# Reviewing a minibinder against a bacterial ribonuclease H-like protein

The site on this bacterial 14.7 kDa ribonuclease H-like protein posed a double problem: gripping a hydrophobic stretch of loop while covering a nonpolar patch bordered by both acidic and basic side chains.

Target sequence: MTEKKQNKAASQPGLFDTGNTPLKSSGLKSSGPKGYSTMYCDGACSGNPGDSGIGVSINLSDEDAVALNKDKSYAISEYIGIATNNIAEYSALIRGLEKAMSLGIKRIKVFLDSELVVKQLKGVYKVKHKNLIPLWQQAKGLLENFDSCKVAHVPRDLNAEADSLARKGVKKGRQR

Starting binder, 78 residues: QSPREARRVGRELSRELLAGARKGLRPRPEVVMERLRAFKAMSSNAPRAMRRLVRRLRRIGNRPARELIRFTIEVIVD

The two are predicted to dock like this:
């Protein structure tokens, strides 16, 4: 037993479970972080256009994992052929949303490191490129299938797992 | 709050989160999120400190560290 935090800050809740902290569920809402599952996605290209891959990392909330009887995490790493950077980014988003739907996720936060794609999805930027319009439309339609969906930009250095999965996807295609 | 106090709070919070992760202790999500949000509100430089925290947690790489990374990123991008 190495628990010592309660002695030092008796009026401040501890950051970690200790086993002797009472649950605060009486008269209170669920204390989970809003019950959202999360998804990180990224596309990668070897050239623009070039051999392209997608990476997706899905992490279920505790609520979703229990309610859906599913594992806590899922990963996608796939080769998608020759594409541009923006096509790969949208492709990763679409494949991730399809996977999240198949898992039964109803409330999801989606993180991308492309400010352009995020702003296009939020309606801040207009999608003008002929090749992106159908992917943008498909992504928007998929997002509407969730009870609640939040899309946010994440800095590139905070998207490392999705980026690594996407680069692995490129490598799979180059090995074939 | 003063810049010195904000830096002290951020260093203390980072130390606590890293130590608990290294011990394999399970984070309490609502407590961690509230502490991270409070820190973010004290200083415009807090997101930079929280990005450093994410990098250090990644080097630990265990399940508690991965959970803490997710909570920290959510606060950064709120």
């Amino acid at each position: 037993m190495t628990e010592k935090k309660q002695n030092k800050a008796a009026s401040q809740p501890g950051l970690f479970d200790t086993g002797n902290t009472p649950l605060k569920s009486s008269g209170l809402k669920s204390s989970g972080p809003k019950g959202y599952s999360t998804m990180y996605c990224d596309g990668a290209c070897s050239g623009n256009p070039g051999d392209s891959g997608i990476g997706v990392s899905i992490n279920l909330s505790d609520e979703d994992a229990v309610a859906l009887n599913k594992d806590k995490s899922y990963a996608i790493s796939e080769y998608i052929g020759i594409a541009t950077n923006n096509i790969a980014e949208y492709s990763a988003l679409i494949r991730g949303l399809e996977k999240a739907m198949s898992l039964g996720i109803k409330r999801i936060k989606v993180f991308l490191d492309s400010e352009l794609v995020v702003k296009q999805l939020k309606g801040v930027y207009k999608v003008k490129h002929k090749n992106l319009i159908p992917l943008w439309q498909q992504a928007k339609g998929l997002l509407e299938n969730f009870d609640s969906c939040k899309v946010a930009h994440v800095p590139r250095d905070l998207n490392a797992e999705a980026d690594s999965l996407a680069r692995k996807g490129v490598k799979k295609g180059r090995q074939r | 709050q003063s810049p010195r106090e904000a830096r002290r709070v951020g260093r203390e919070l980072s130390r606590e989160l890293l130590a608990g992760a290294r011990k394999g202790l399970r984070p309490r999500p609502e407590v961690v999120m509230e502490r991270l949000r409070a820190f973010k509100a004290m200083s415009s430089n807090a997101p930079r400190a929280m990005r450093r925290l994410v990098r250090r947690l990644r080097r630990i790489g265990n399940r508690p560290a991965r959970e803490l990374i997710r909570f920290t990123i959510e606060v950064i991008v709120d």

The binder's first two helices and their connecting loop surrounded target L15 and F16. Helix 4 lay against target Y40, F111 and L158, while helix 3 reached target D157. All structures and binding effects described here were computed, not measured. Each mutant was compared with the working design, the best binder up to that point.

## P47V and D78E

Neither P47 in binder helix 3 nor the terminal D78 touched the target steadily. Predicted binding was improved by P47V with D78E, and both entered the working design. V47 made no steady contact, while E78 grazed target K109, perhaps because glutamate reaches farther.

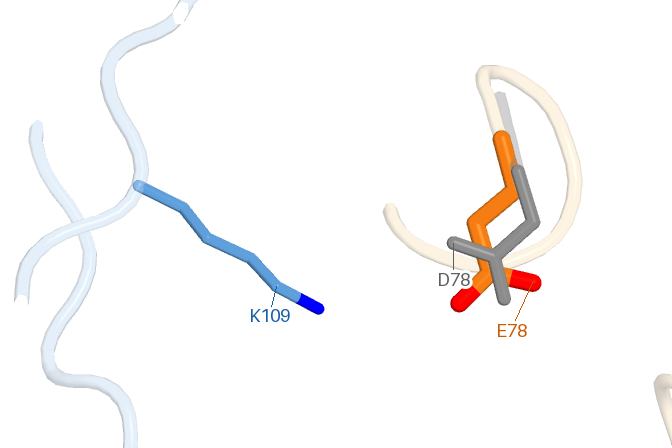
D78E near target K109, with the old side chain gray, the new orange and target residues blue. The close-ups each come from a single predicted structure, whose polar contacts are dashed; the text goes by what most predictions agree on, which may be fewer bonds.

## R26Q and R28F

In the binder loop, R26 formed a salt bridge with target D62, while R28 lay along target L15, F16 and D17 and hydrogen-bonded to the G14 backbone. The mutant was far less likely to bind, by the model. Backbone pairing survived and F28 reached target L23 and L28, but this apparently could not replace the arginines' polar contacts.

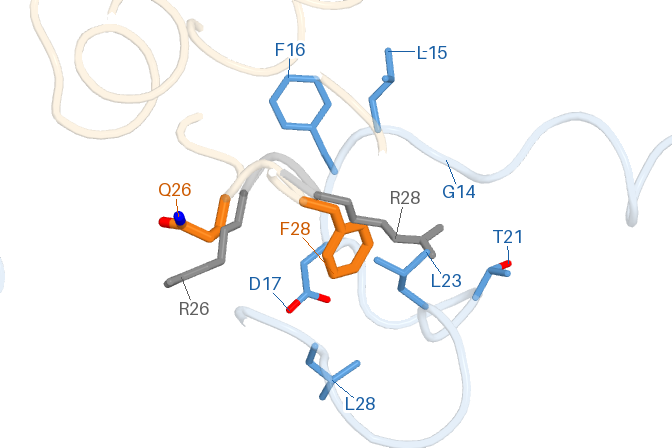
R28F and R26Q with target G14 through D17, L23 and L28.

## I73V and E78N

Binder I73 in helix 4 rested on target Y40 and L158, and E78 lay near target K109. These mutations were expected to hurt badly. No reliable binding pose emerged, leaving the smaller side chain and the lost charge both under suspicion.

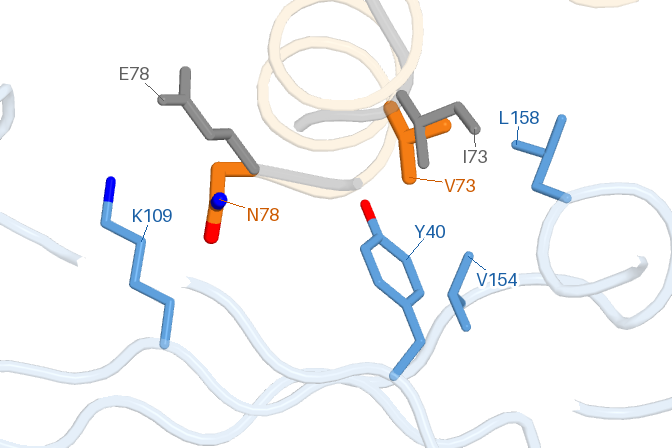
I73V and E78N with target Y40, K109 and L158.

## L25A and R35K

The binder's loop residue L25 covered target F16, while R35 in helix 2 touched target L15 and hydrogen-bonded to Q12. Predicted binding was sharply reduced. The binder could not be placed confidently, possibly because both shorter side chains left the target loop less enclosed.

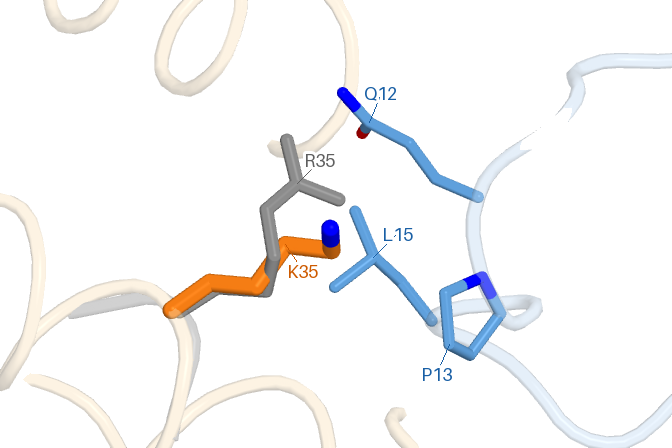
R35K overlaid on the earlier pose, with target Q12, P13 and L15.

## L13M and R70K

L13 in binder helix 1 contacted target L15, and R70 in helix 4 hydrogen-bonded to target N59. The model made this mutant much less likely to bind. Both substitutions were conservative, and without a dependable pose the cause remained unclear.

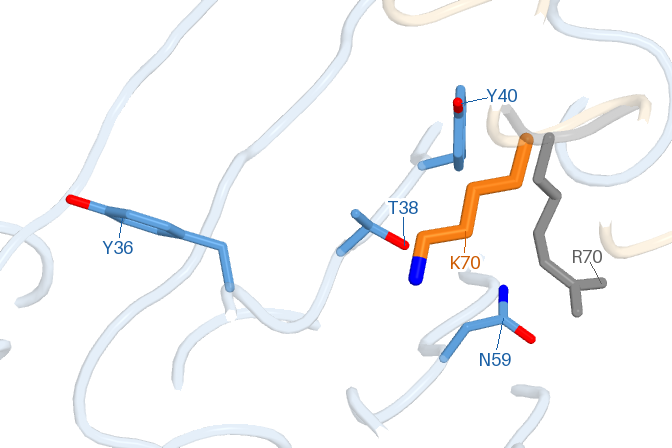
R70K with target T38, Y40 and N59.

## R58L and E74N

Binder R58 in helix 3 brushed target D157, while E74 in helix 4 touched target F111 and paired with K109. Predicted binding was greatly reduced, with no credible pose. Removing two charges that complemented the target was a plausible cause.

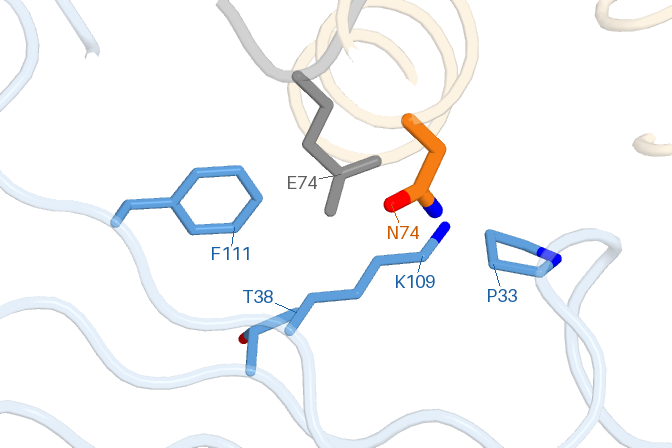
E74N with target K109 and F111.

## P29S and I73V

P29, at the start of binder helix 2, skimmed target D62, and I73 met target Y40 and L158. This pair was expected to help and joined the working design. Both new residues kept those contacts, and binder E78 gained a salt bridge to target K109. Valine therefore fitted here, suggesting that its earlier setback involved E78N or the absence of S29.

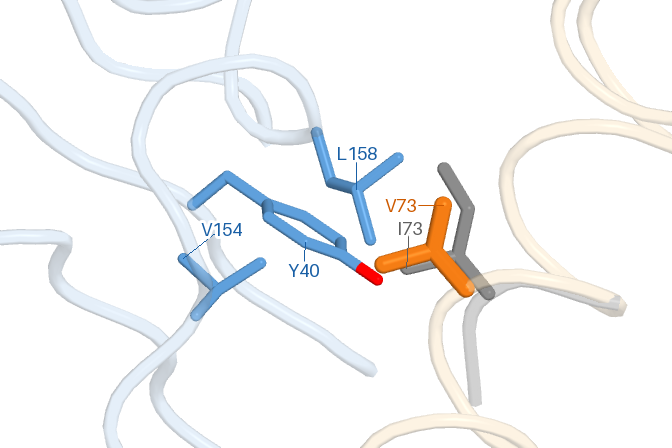
I73V with target Y40, V154 and L158.

## R28K, R37S, R63K and R70I

Binder R28 held the target loop, and R37 in helix 2 sat near the like-charged target K109. In helix 4, R63 had no steady partner, whereas R70 engaged target N59 and E161. Replacing all four made binding far less likely, by the model. No pose was trustworthy; losing the R28 and R70 interactions may have outweighed any relief of repulsion.

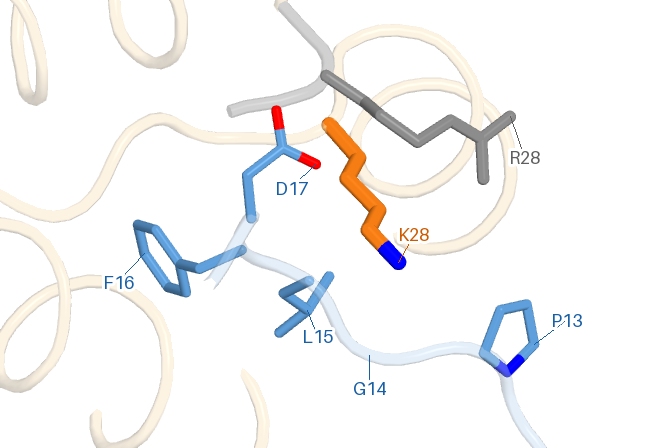
R28K with target P13 through D17.

## E16I and P27D

E16 in binder helix 1 lay against target L15, and loop residue P27 against target F16. A large reduction in predicted binding followed. Both contacts persisted and I16 also reached F16, but the pose shifted. Aspartate may have loosened the binder loop or sat poorly beside an aromatic ring.

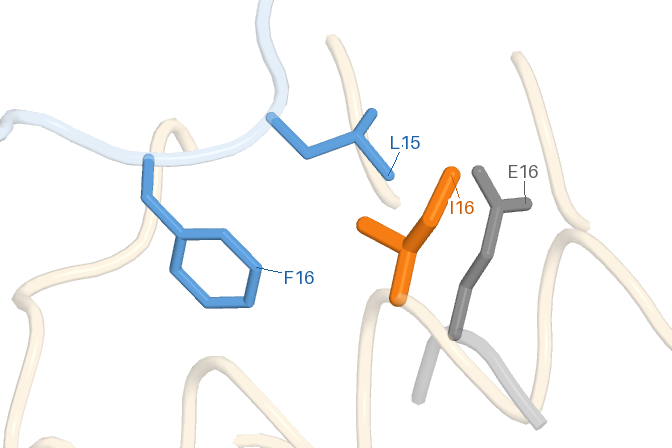
E16I with target L15 and F16.

## R28N, V47Y, V73A and E74D

Binder R28 lined the target loop, V47 was free, V73 touched target Y40 and L158, and E74 paired with target K109. The combination was expected to hurt severely. In a shifted pose, N28 kept only its backbone hydrogen bond, and D74 traded K109 for Y40. A73 retained its partners and Y47 grazed target P155. Shorter reach at positions 28 and 74 probably contributed.

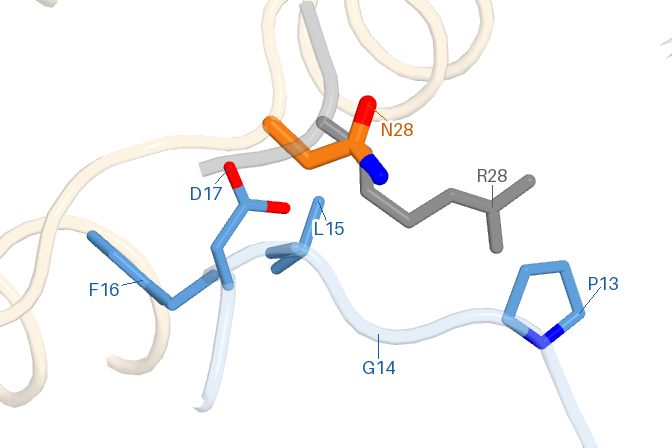
R28N with target P13 through D17.

## E16R, N45R, F71Y and V73I

Binder E16 touched target L15 and V73 touched target Y40 and L158; N45 in helix 3 and F71 in helix 4 lacked steady contacts. Predicted binding was reduced. Y71 hydrogen-bonded to target Y40 and settled against F111 and L158, but the binder moved, I73 disengaged and binder R51 lost its salt bridge to target D157. The new contacts seemed to displace established ones.

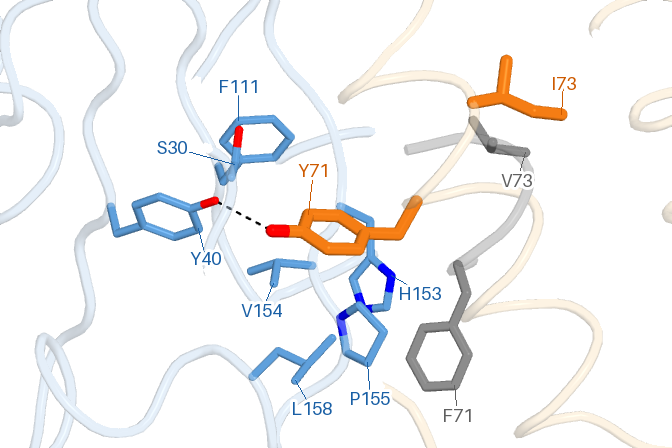
F71Y and V73I near target Y40, F111 and L158, with the old binder overlaid on the new pose.

## R28Y and R51Y

Binder R28 gripped the target loop, while R51 in helix 3 paired with target D157 and touched L158. With two tyrosines, the mutant was much less likely to bind, by the model. Its placement was uncertain; neutral rings presumably could not reproduce the arginines' polar interactions.

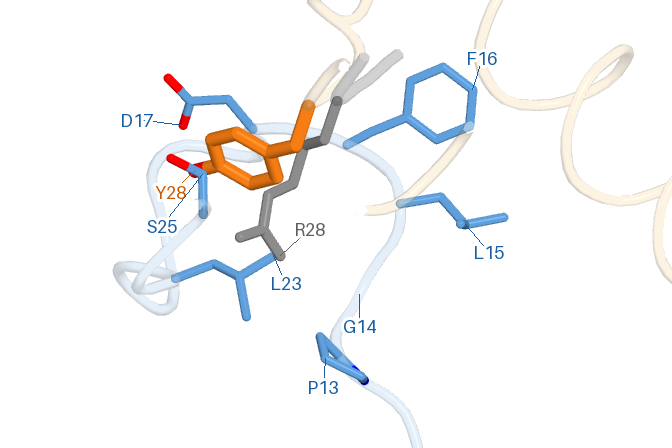
R28Y with target P13 through D17 and L23.

## S29A and V32P

In binder helix 2, S29 lightly touched target D62 and V32 rested on target L15. Predicted binding was strongly reduced, and no convincing pose remained. Proline lacks a backbone hydrogen-bond donor and may have distorted the helix.

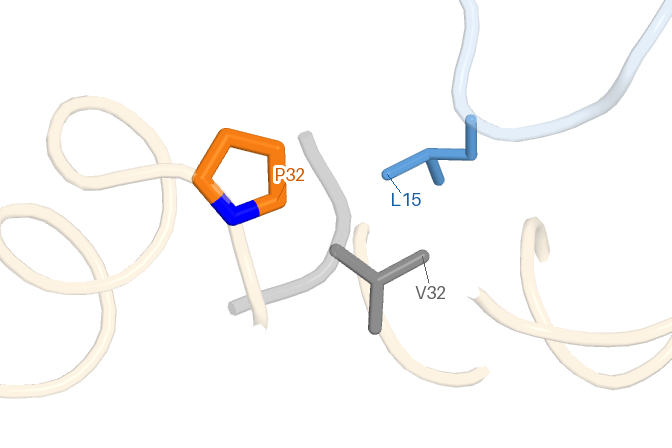
V32P overlaid on the earlier pose, beside target L15.

## R58F and V73I

Binder R58 now hydrogen-bonded to the backbone of target D157, while V73 contacted target Y40 and L158. These changes were expected to hurt considerably. I73 kept both partners, but F58 made no steady contact and binder E78 lost its salt bridge. The missing polar links offered the likeliest explanation.

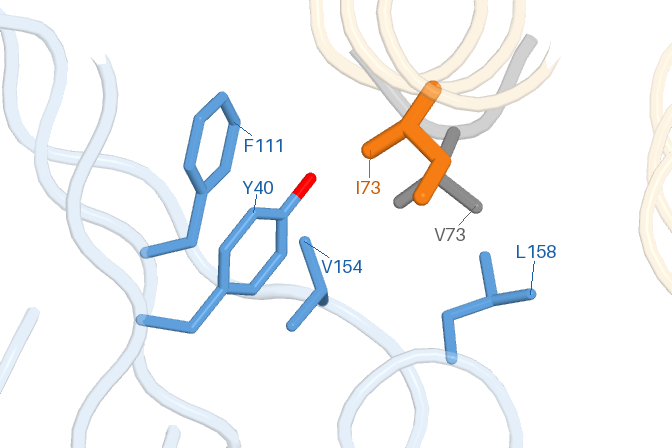
V73I with target Y40, F111 and L158.

## V31A and R35E

In binder helix 2, V31 touched target P13 and L15, and R35 engaged target Q12 and L15. The mutant was less likely to bind, by the model. A31 retained only L15, and E35 scarcely reached either former partner, suggesting a looser hold on the target loop.

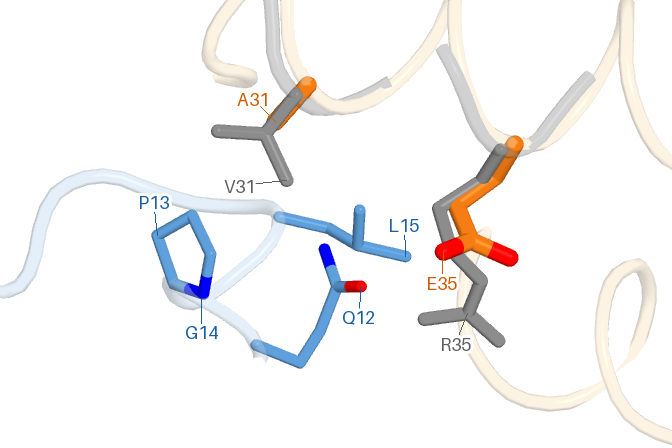
V31A and R35E with target Q12 through L15.

## E16S and R51N

Binder E16 bordered target L15, and R51 bridged to target D157. Predicted binding was greatly reduced. No reliable complex emerged, although the short, neutral asparagine could not have preserved the salt bridge, a possible cause.

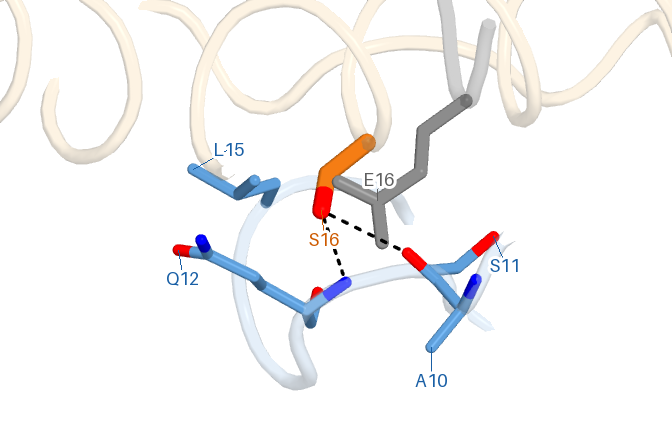
E16S with target Q12 and L15.

## L17E and R28L

L17 in binder helix 1 and R28 in the loop both contacted target L15 and F16. The pair was expected to hurt substantially and gave no dependable pose. A charge beside those nonpolar residues was probably costly, as was losing arginine's hydrogen bonding.

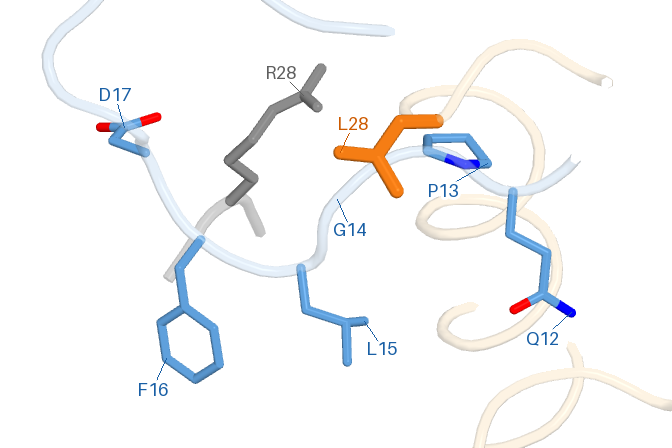
R28L overlaid on the earlier pose, with target Q12 through D17.

## E16R, V31A, R63E and F71L

Binder E16 and V31 flanked target L15, with V31 also touching P13; binder R63 and F71 had no steady contacts. Predicted binding was improved, and all four mutations were kept. R16 and A31 still touched L15, E63 brushed target S73, and L71 remained unengaged. Elsewhere, binder S29 gained hydrogen bonds to target D62 and K72, and R70 gained one to target Y40. The benefit may thus have been indirect, and no single mutation could be credited.

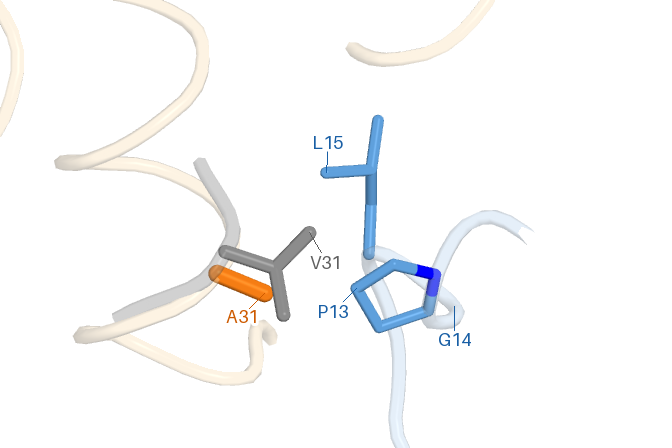
V31A with target P13, G14 and L15.

## The resulting design

That mutant was the best overall and, by the model, far more likely to bind than the start, with a confidently predicted interface. It carried E16R, P29S, V31A, P47V, R63E, F71L, I73V and D78E.

Final sequence: QSPREARRVGRELSRRLLAGARKGLRPRSEAVMERLRAFKAMSSNAVRAMRRLVRRLRRIGNEPARELIRLTVEVIVE

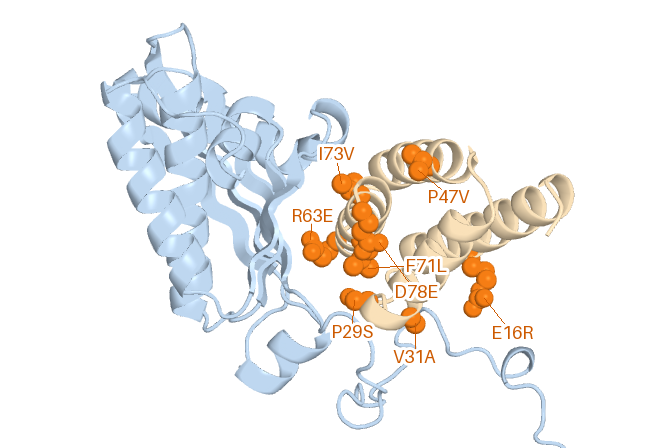
The final complex, with the target pale blue, the binder pale orange and side chains changed from the start as orange spheres.

## What this target wanted

The predictions favored a nonpolar enclosure for target L15 and F16, built from binder L17, L25, P27 and V32, with backbone pairing through R26 and R28. On helix 4, they favored aliphatic V73, I76 and V77 over target Y40, F111, V154 and L158.

Around these patches, the preferred binder offered complementary polar groups: R51 and R58 for target D157, R70 for target N59 and E161, E74 and E78 for target K109, and S29 for target D62 and K72. Binder positions 16 and 31 accepted arginine and alanine.

Every mutant replacing binder R28, R35, R51, R58, R70 or E74 had reduced predicted binding, even when charge was conserved. Proline within helix 2 and acidic residues beside target F16 also looked best avoided. Because mutations always came in groups, these preferences remained inferences for any single position.